A phenylalanine, its aromatic ring borne on a helix, is the most distinctive residue of this site on a TerB family tellurite resistance protein from Bacteroidota. The binder is a helical minibinder of 85 residues. Every structure and outcome here comes from computational prediction, and nothing is measured in an assay.

Target sequence: MIRKDYIQRYFDELAKVLAAVLQLKNDLKPVEAESKLNDFSIDYLGISFEKILAIKNNLIGYLIKENNFTLDHFKILEDLLYHKHLLNPNDNHLKKITLEVLNHLTENDSDYSLERNNRIKQIIDDNYIENTKN

Starting binder: DESFFEKLLRAEGAELTEKSYNLLKEYFNSFGLELEYEHAKKQAEENPGSEELEENYQYVREDVKEKFKIMLKAVLELQAADEAQ

Folding the sequences together gives this model.
Amino acid sequence: MIRKDYIQRYFDELAKVLAAVLQLKNDLKPVEAESKLNDFSIDYLGISFEKILAIKNNLIGYLIKENNFTLDHFKILEDLLYHKHLLNPNDNHLKKITLEVLNHLTENDSDYSLERNNRIKQIIDDNYIENTKN
Amino acid sequence: DESFFEKLLRAEGAELTEKSYNLLKEYFNSFGLELEYEHAKKQAEENPGSEELEENYQYVREDVKEKFKIMLKAVLELQAADEAQ
């Protein structure tokens, strides 16, 4: 119950940060947008993107065991990673990490999400287009 | 003709600058909410008499409205901060 109220506060703050990130992207300030995403991950999830992207084996298991991530933490992380992907659409490592978190949510969240499925499809299409003519 | 985004915005009656309007529309679309609404609506329309699909349409419609209100609040706070400068 107390934990439920704490996580709801995170989701309210997430909405503000994502709006700010999109505004910064549109204002052509991608470095500042990246900084807001990373700051939120540090402040609310306890881990930087530099650390997350450096985990080479069993990202999901690491975050659960070492950072005590719950399903709600992964929902927040997915939104942060997706918006980081929008800022860096050609970063294949980021795509892989984002898909790993999206897949984890799909398997473990009891609620079906068309939004999550659309994000997966969008990222996969970019990944499959890598063989376009050079 | 009128998107669900436009219907929701009109119902709330909020005054948005052009910048804030474009931001809110992008935010709403980044979560695929227009597509979720249209998909659920189409499923119900193509299957008249299905209680299950009608109930799903109503559930999705209310969920999208609630997310829209959260997004609108966040955008209005940014607009207010910009106007205070």

The phenylalanine is the target's Phe11. Nearby lie its nonpolar Leu14, Ala15, Leu18, Ala19 and Leu22, followed by polar Gln23, Lys25, Asn26 and Asp27. Each mutant is compared with the template, the best design so far.

Would you expect asparagine in place of Leu24, with alanine in place of Lys65, to loosen the binder's hold on the target?

Prediction: No, the modelled hold tightens. These positions, in binder helices 2 and 4, make no lasting contact with the target before or after. The binder's Phe31 loses touch with the target's His83, but the contacts do not explain the gain. Both mutations enter the template.

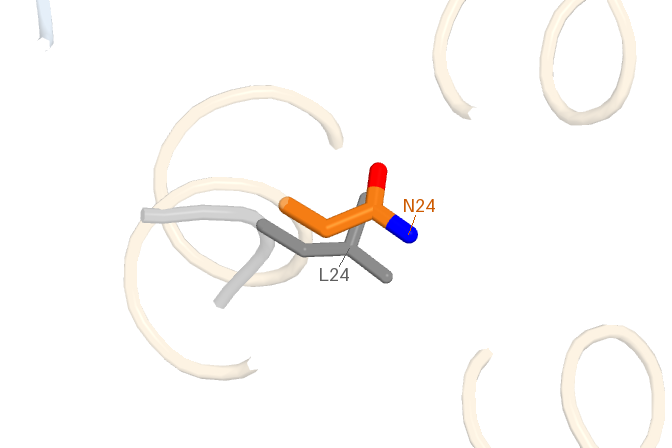
Asparagine in place of Leu24, with the old side chain gray and the new one orange; target residues, blue in these close-ups, are too distant to appear. In every panel, a dashed line is a polar contact in that particular model; the text counts only contacts that most of the models share.

Is the mutant with isoleucine in place of Tyr27 affinity-enhancing, affinity-reducing or neutral?

Prediction: Affinity-enhancing. From helix 2, the tyrosine covers the target's Ala15, Leu18, Ala19 and Leu22 and hydrogen-bonds to the Ala15 backbone. Isoleucine keeps only Ala19 and Leu22. Meanwhile, the binder's Phe31 trades the target's acidic Asp79 and Glu115 for Phe11 and Leu14, and the binder's Glu36 escapes the like charge of Glu115 and bonds to the target's Leu114 backbone. The smaller side chain probably lets its neighbors settle into better-matched surroundings. Isoleucine is carried forward.

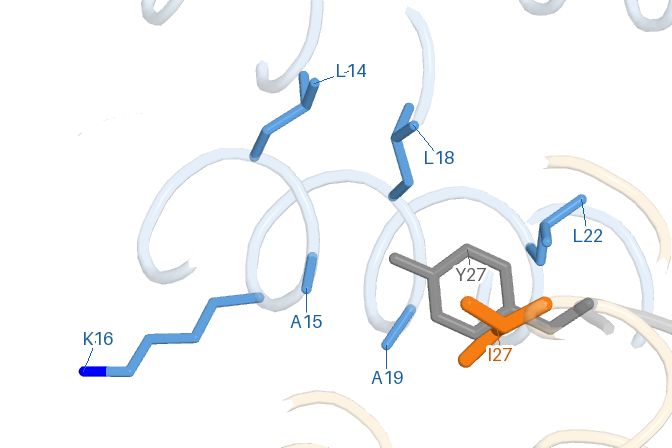
Isoleucine in place of Tyr27, beside the target's Ala15, Leu18, Ala19 and Leu22.

What is the expected effect on binding of leucine in place of Phe31, with proline in place of Glu36?

Prediction: Binding is expected to diminish greatly. In the template, Phe31 of helix 2 rests against the target's Phe11, Leu14 and Leu18, and Glu36 of helix 3 bonds to the target's Leu114 backbone. The mutant cannot be placed reliably, so its contacts are unknown. Leucine offers less surface and proline can disrupt a helix, so either might contribute.

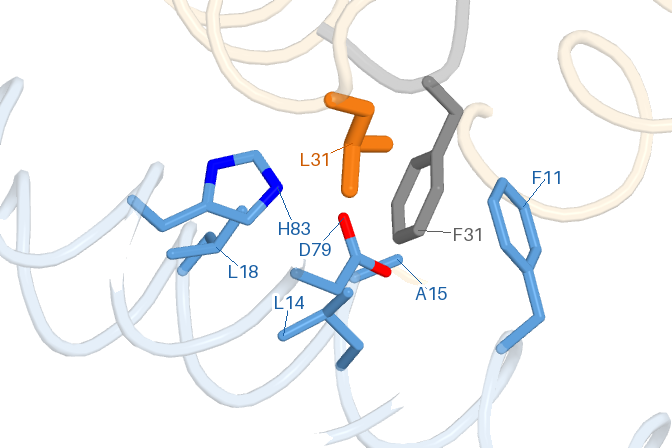
Leucine in place of Phe31, near the target's Phe11, Leu14 and Leu18.

Would tyrosine in place of Glu26, with glutamate in place of Ser30, leave the binder better or worse at holding the target?

Prediction: Far worse. Both positions lie in helix 2, where Glu26 leans on the target's Leu22 and hydrogen-bonds to Asn26, while Ser30 makes a backbone hydrogen bond with the target's Arg119. Again the model finds no trustworthy arrangement. The larger side chains may crowd these polar contacts, but their effects cannot be separated.

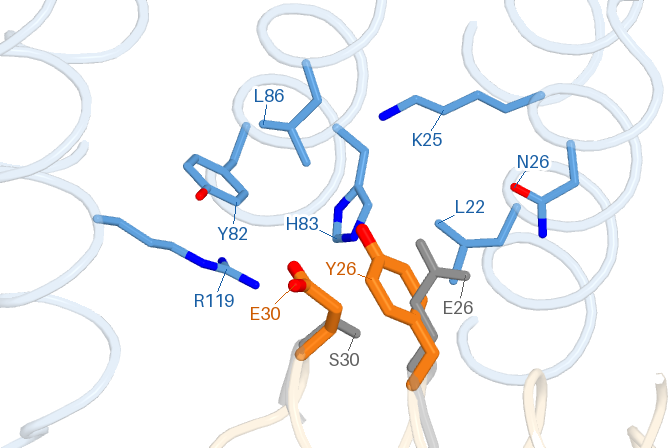
Tyrosine in place of Glu26 and glutamate in place of Ser30, with the target's Leu22, Lys25, Asn26 and Arg119.

Would you expect isoleucine in place of Ala74, with serine in place of Leu78, to loosen the hold?

Prediction: Yes, the modelled hold loosens sharply. In helix 4, isoleucine retains alanine's contact with the target's Lys16 and adds Ala15. Serine replaces leucine's packing against the target's Ala19 and Gln23 with a hydrogen bond to Gln23, and the binder's Glu36 loses its backbone bond. An exposed hydrogen bond may be poor compensation for nonpolar packing, though the bulkier isoleucine could also be responsible.

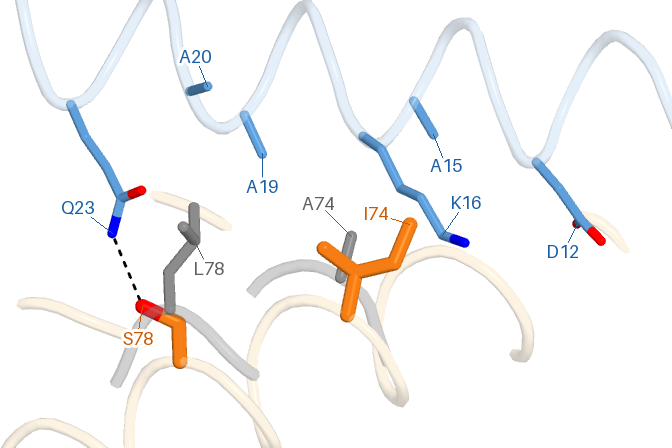
Isoleucine in place of Ala74 and serine in place of Leu78, facing the target's Ala15, Lys16, Ala19 and Gln23.

How would you classify arginine in place of Lys19, with leucine in place of Phe31: affinity-enhancing, affinity-reducing or neutral?

Prediction: Affinity-reducing. Arginine, in helix 2, preserves lysine's contact with the target's Gln23 and its salt bridge to Asp27. Leucine reaches the target's Phe11 and Leu18 but misses Leu14, and the binder's Glu36 loses its backbone bond. Incomplete filling of the nonpolar patch is the likelier cause, although neither mutation is tested alone.

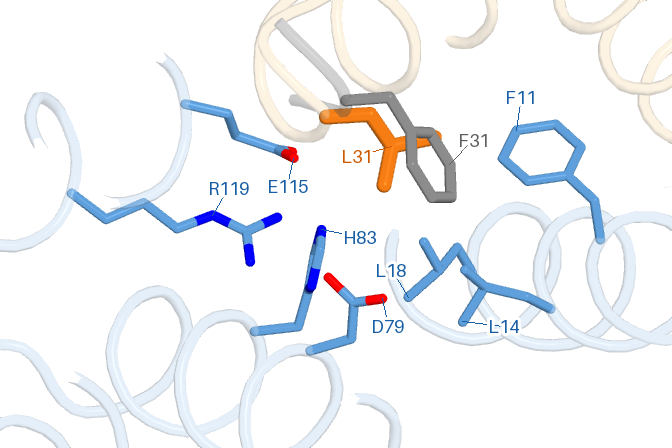
Leucine in place of Phe31, among the target's Phe11, Leu14, Leu18 and Asp79.

In short, what should phenylalanine in place of Leu23 do to binding?

Prediction: It is expected to diminish binding severely. The ring, in helix 2, keeps leucine's contacts with the target's Leu22 and Gln23 and adds Ala19. However, the binder's Lys19 loses both Gln23 and its salt bridge to Asp27, and the binder's Met71 leaves the target's Phe11. The added bulk seems to push other parts of the interface out of position.

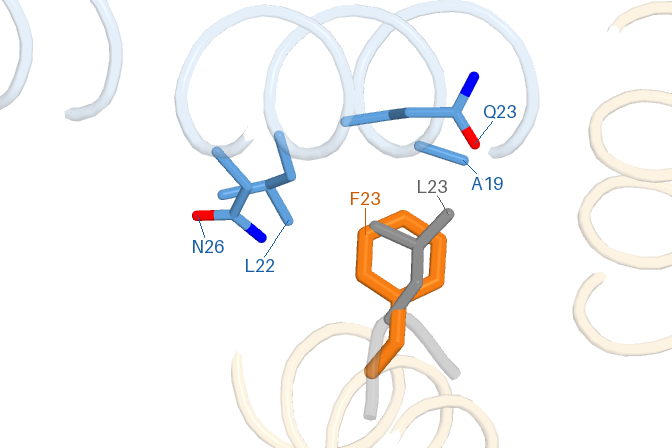
Phenylalanine in place of Leu23, against the target's Ala19, Leu22 and Gln23.

Hypothetically, would asparagine in place of Glu66, with tyrosine in place of Leu78, give a worse binder for this target or a better one?

Prediction: Much worse. Position 66, in helix 4, has no persistent target contact in either form. Tyrosine touches and hydrogen-bonds to the target's Gln23 but gives up leucine's contact with Ala19. As with serine, a polar bond here may not repay the lost packing, though an indirect effect of the asparagine remains possible.

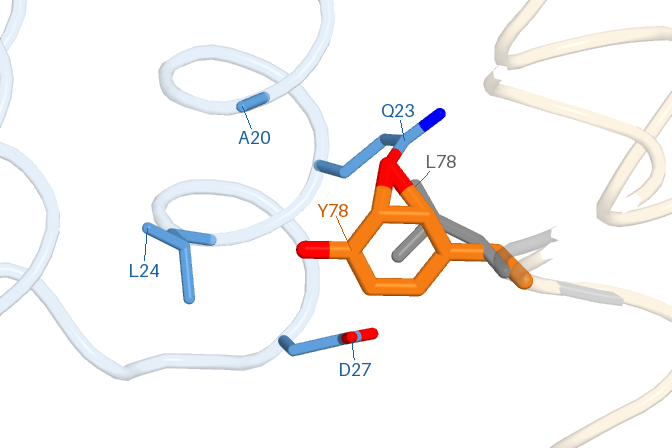
Tyrosine in place of Leu78, with the old binder laid onto the new pose, near the target's Ala20, Gln23, Leu24 and Asp27.

Would you expect arginine in place of Lys25, with alanine in place of Glu26, to weaken the binder's grip?

Prediction: Yes, the computed grip is far weaker. Neither lysine nor arginine at binder position 25 engages the target consistently. Alanine only grazes the target's Leu22 and cannot make glutamate's hydrogen bond to Asn26. This suggests that position 26 needs both reach and a polar tip.

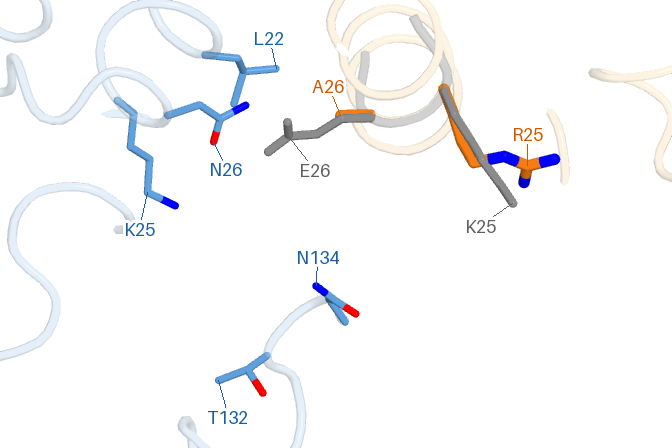
Arginine in place of the binder's Lys25 and alanine in place of Glu26, near the target's Leu22, Lys25 and Asn26.

Is tyrosine in place of Phe31, with glutamate in place of Leu78, affinity-enhancing, affinity-reducing or neutral?

Prediction: Strongly affinity-reducing. Tyrosine keeps the target's Phe11 and Leu18 and hydrogen-bonds to Asp79, but loses Leu14. Glutamate merely brushes the target's Ala19, Ala20 and Gln23, and the binder's Glu36 loses its backbone bond. Both mutations bring polar groups to largely nonpolar surfaces, which plausibly explains the loss without showing which matters more.

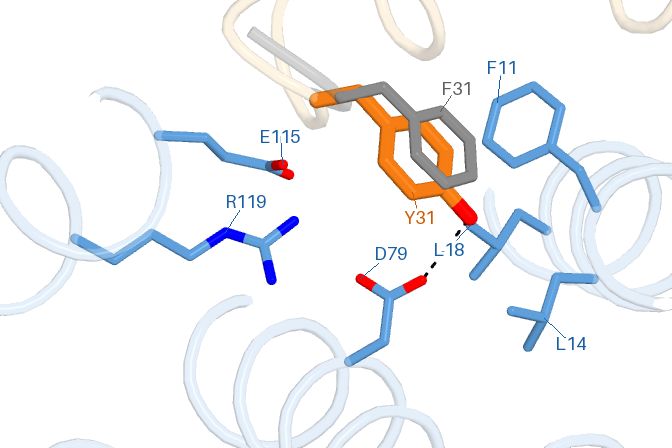
Tyrosine in place of Phe31, with the target's Phe11, Leu14, Leu18 and Asp79.

What effect on binding is expected from phenylalanine in place of Asn29?

Prediction: Essentially none. The asparagine, in helix 2, only skims the target's Glu115, and the ring finds no stable partner. A hydrophobic side chain apparently gains nothing without a surface to cover. The template keeps asparagine.

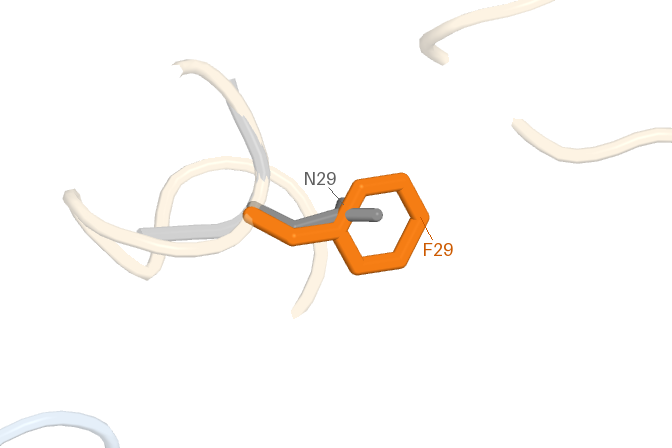
Phenylalanine in place of Asn29, with no target residue near enough to be drawn.

Would glycine in place of Phe31 make this a better binder or a worse one?

Prediction: Far worse. Glycine abandons the target's Phe11, Leu14 and Leu18 and has only a faint contact with Glu115. The binder's Lys67 and Ile70 also leave Phe11, and its Glu36 loses the backbone bond. A salt bridge gained between the binder's Glu77 and the target's Lys16 does not compensate. This single mutation suggests that the ring anchors the surrounding interface, though glycine may also destabilize the helix.

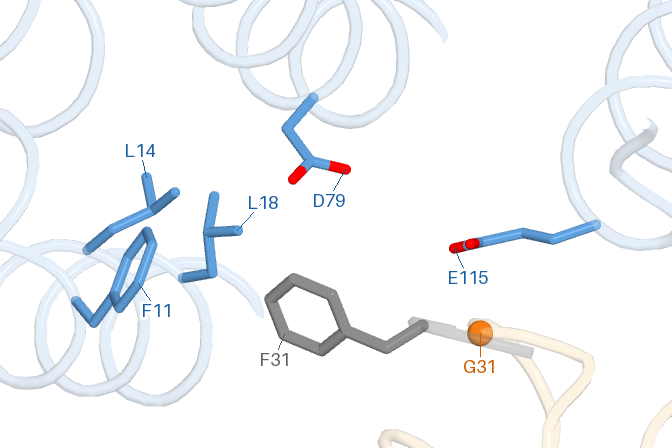
Glycine in place of Phe31, opposite the target's Phe11, Leu14, Leu18 and Glu115.

Would you expect phenylalanine in place of both Ile27 and Leu78 to loosen the hold?

Prediction: Yes, the modelled hold is much looser. Each ring keeps the old contacts, with position 27 adding the target's Ala15 and Leu18 and position 78 adding Ala20. Yet the binder's Phe31 slips from the target's Leu14 toward Asp79, and its Met71 leaves Phe11. The Phe31 contacts partly revert to those seen with Tyr27, hinting that a ring at position 27 displaces this neighbor, though the second ring may contribute.

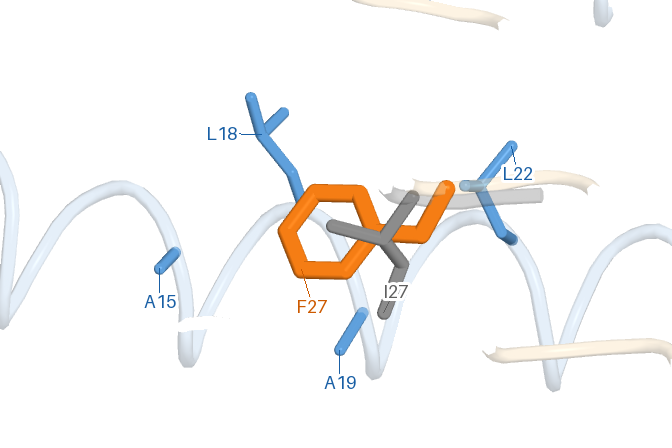
Phenylalanine in place of Ile27, over the target's Ala15, Leu18, Ala19 and Leu22.

Which class fits threonine in place of Glu66, with isoleucine in place of Lys67: affinity-enhancing, affinity-reducing or neutral?

Prediction: Affinity-reducing. Position 66 still makes no regular target contact, and isoleucine lies against the target's Phe11 as lysine does. Elsewhere, the binder's Phe31 loses the target's Leu14 and its Met71 loses Phe11. Side chains that branch close to the backbone may distort helix 4, but the contacts do not single out either mutation.

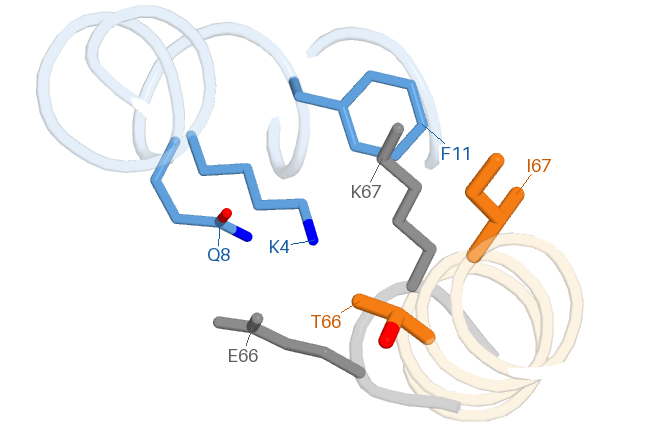
Threonine in place of Glu66 and isoleucine in place of Lys67, near the target's Lys4, Gln8 and Phe11.

Briefly, how should leucine in place of Ile27, with methionine in place of Leu35, affect binding?

Prediction: They are expected to enhance it. Leucine keeps the target's Ala19 and Leu22 and also reaches Leu18. Methionine, in helix 3, retains the contact with the target's Leu114 and extends to Asn118. Both seem to broaden the packing without crowding their neighbors, and neither can be credited alone. The pair enters the template.

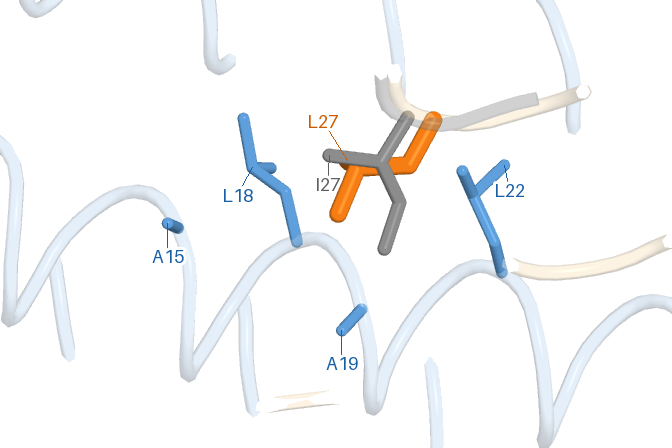
Leucine in place of Ile27, alongside the target's Ala15, Leu18, Ala19 and Leu22.

Hypothetically, with isoleucine in place of Leu23, would the binder hold the target more tightly or less?

Prediction: Neither, to any clear degree. Isoleucine keeps the target's Gln23 and exchanges Leu22 for Ala19. The binder's Ser30 gains a hydrogen bond to the target's His83, and its Phe31 touches Asp79. Position 23 appears to tolerate a new shape at the same size, unlike the larger phenylalanine. Leucine stays.

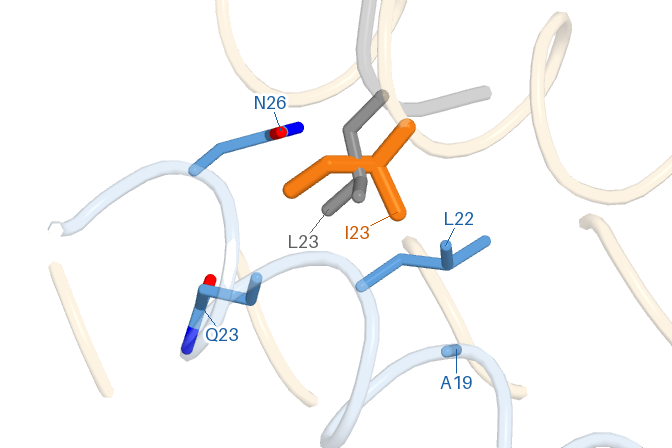
Isoleucine in place of Leu23, by the target's Ala19, Leu22 and Gln23.

Would you expect histidine in place of Tyr59 to loosen the hold?

Prediction: No, the modelled hold is about the same. Neither ring, in helix 4, stays in contact with the target, which probably explains the tolerance. A new hydrogen bond between the binder's Asp82 and the target's Gln23 brings no evident benefit. Tyrosine stays.

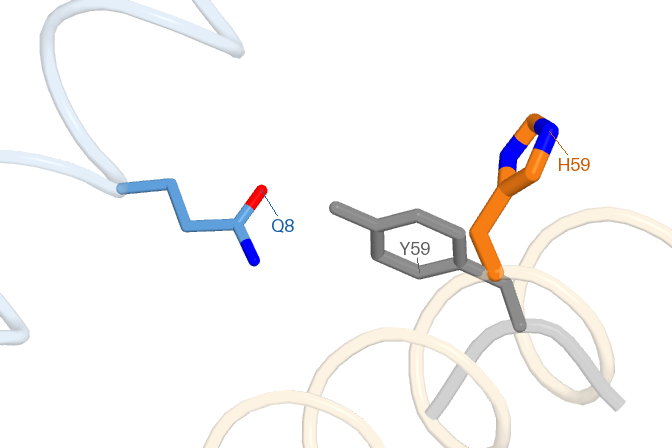
Histidine in place of Tyr59, with the target's Gln8.

Is tyrosine in place of Glu26, with asparagine in place of Glu36, affinity-enhancing, affinity-reducing or neutral?

Prediction: Strongly affinity-reducing. In this template, Glu26 rests on the target's Leu22, forms a salt bridge with Lys25 and hydrogen-bonds to Asn26, whereas tyrosine only glances off Leu22. Glu36 bonds to the backbone of the target's Leu114 and Glu115, which the shorter asparagine scarcely reaches. Each mutation removes well-placed polar bonds, so both may contribute.

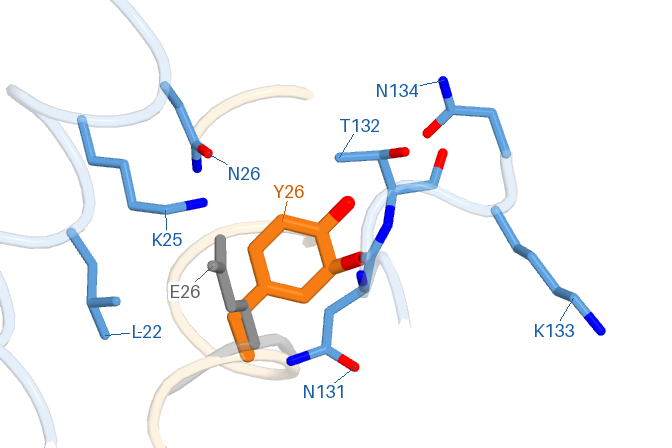
Tyrosine in place of Glu26, near the target's Leu22, Lys25 and Asn26.

The best design overall carries asparagine in place of Leu24, leucine in place of Tyr27, methionine in place of Leu35 and alanine in place of Lys65. Its predicted binding is far better than that of the starting binder, and its interface is modelled with confidence.

Final binder: DESFFEKLLRAEGAELTEKSYNLNKELFNSFGLEMEYEHAKKQAEENPGSEELEENYQYVREDVAEKFKIMLKAVLELQAADEAQ

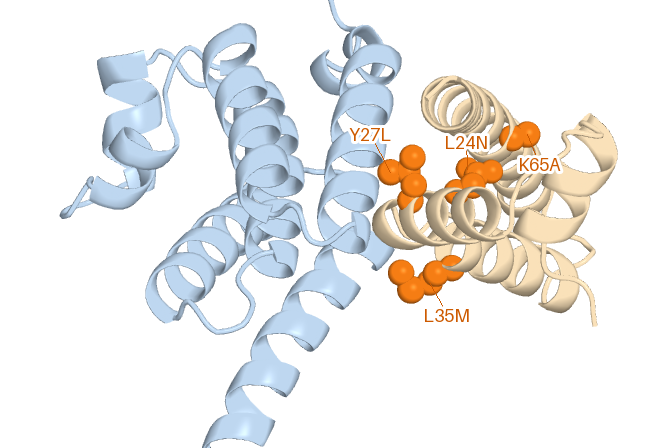
The whole final complex, with the target pale blue, the binder pale orange and the side chains that differ from the start as orange spheres.

What does this target want from a binder? The predictions favor a nonpolar core with phenylalanine at binder position 31 against the target's Phe11, Leu14 and Leu18, while the binder's Lys67, Ile70 and Met71 also gather around Phe11. They favor medium-sized aliphatic side chains along the same target helix: leucine at binder position 27, leucine or isoleucine at 23, and leucine at 78 beside the small Ala74. Methionine at 35 and histidine at 39 cover the target's Leu114.

At the rim, the predictions favor long, charged side chains with specific partners. The binder's Lys19 pairs with the target's Asp27, its Glu26 with Lys25 and Asn26, and its Glu36 with the backbone of Leu114 and Glu115. They weigh against shrinking Phe31 or putting an aromatic ring at 23 or 27. Replacing Glu26, Glu36 or Leu78 also looks unfavorable, though that evidence comes only from paired mutations. Throughout, an added contact appears to be worth little if it displaces the nonpolar core.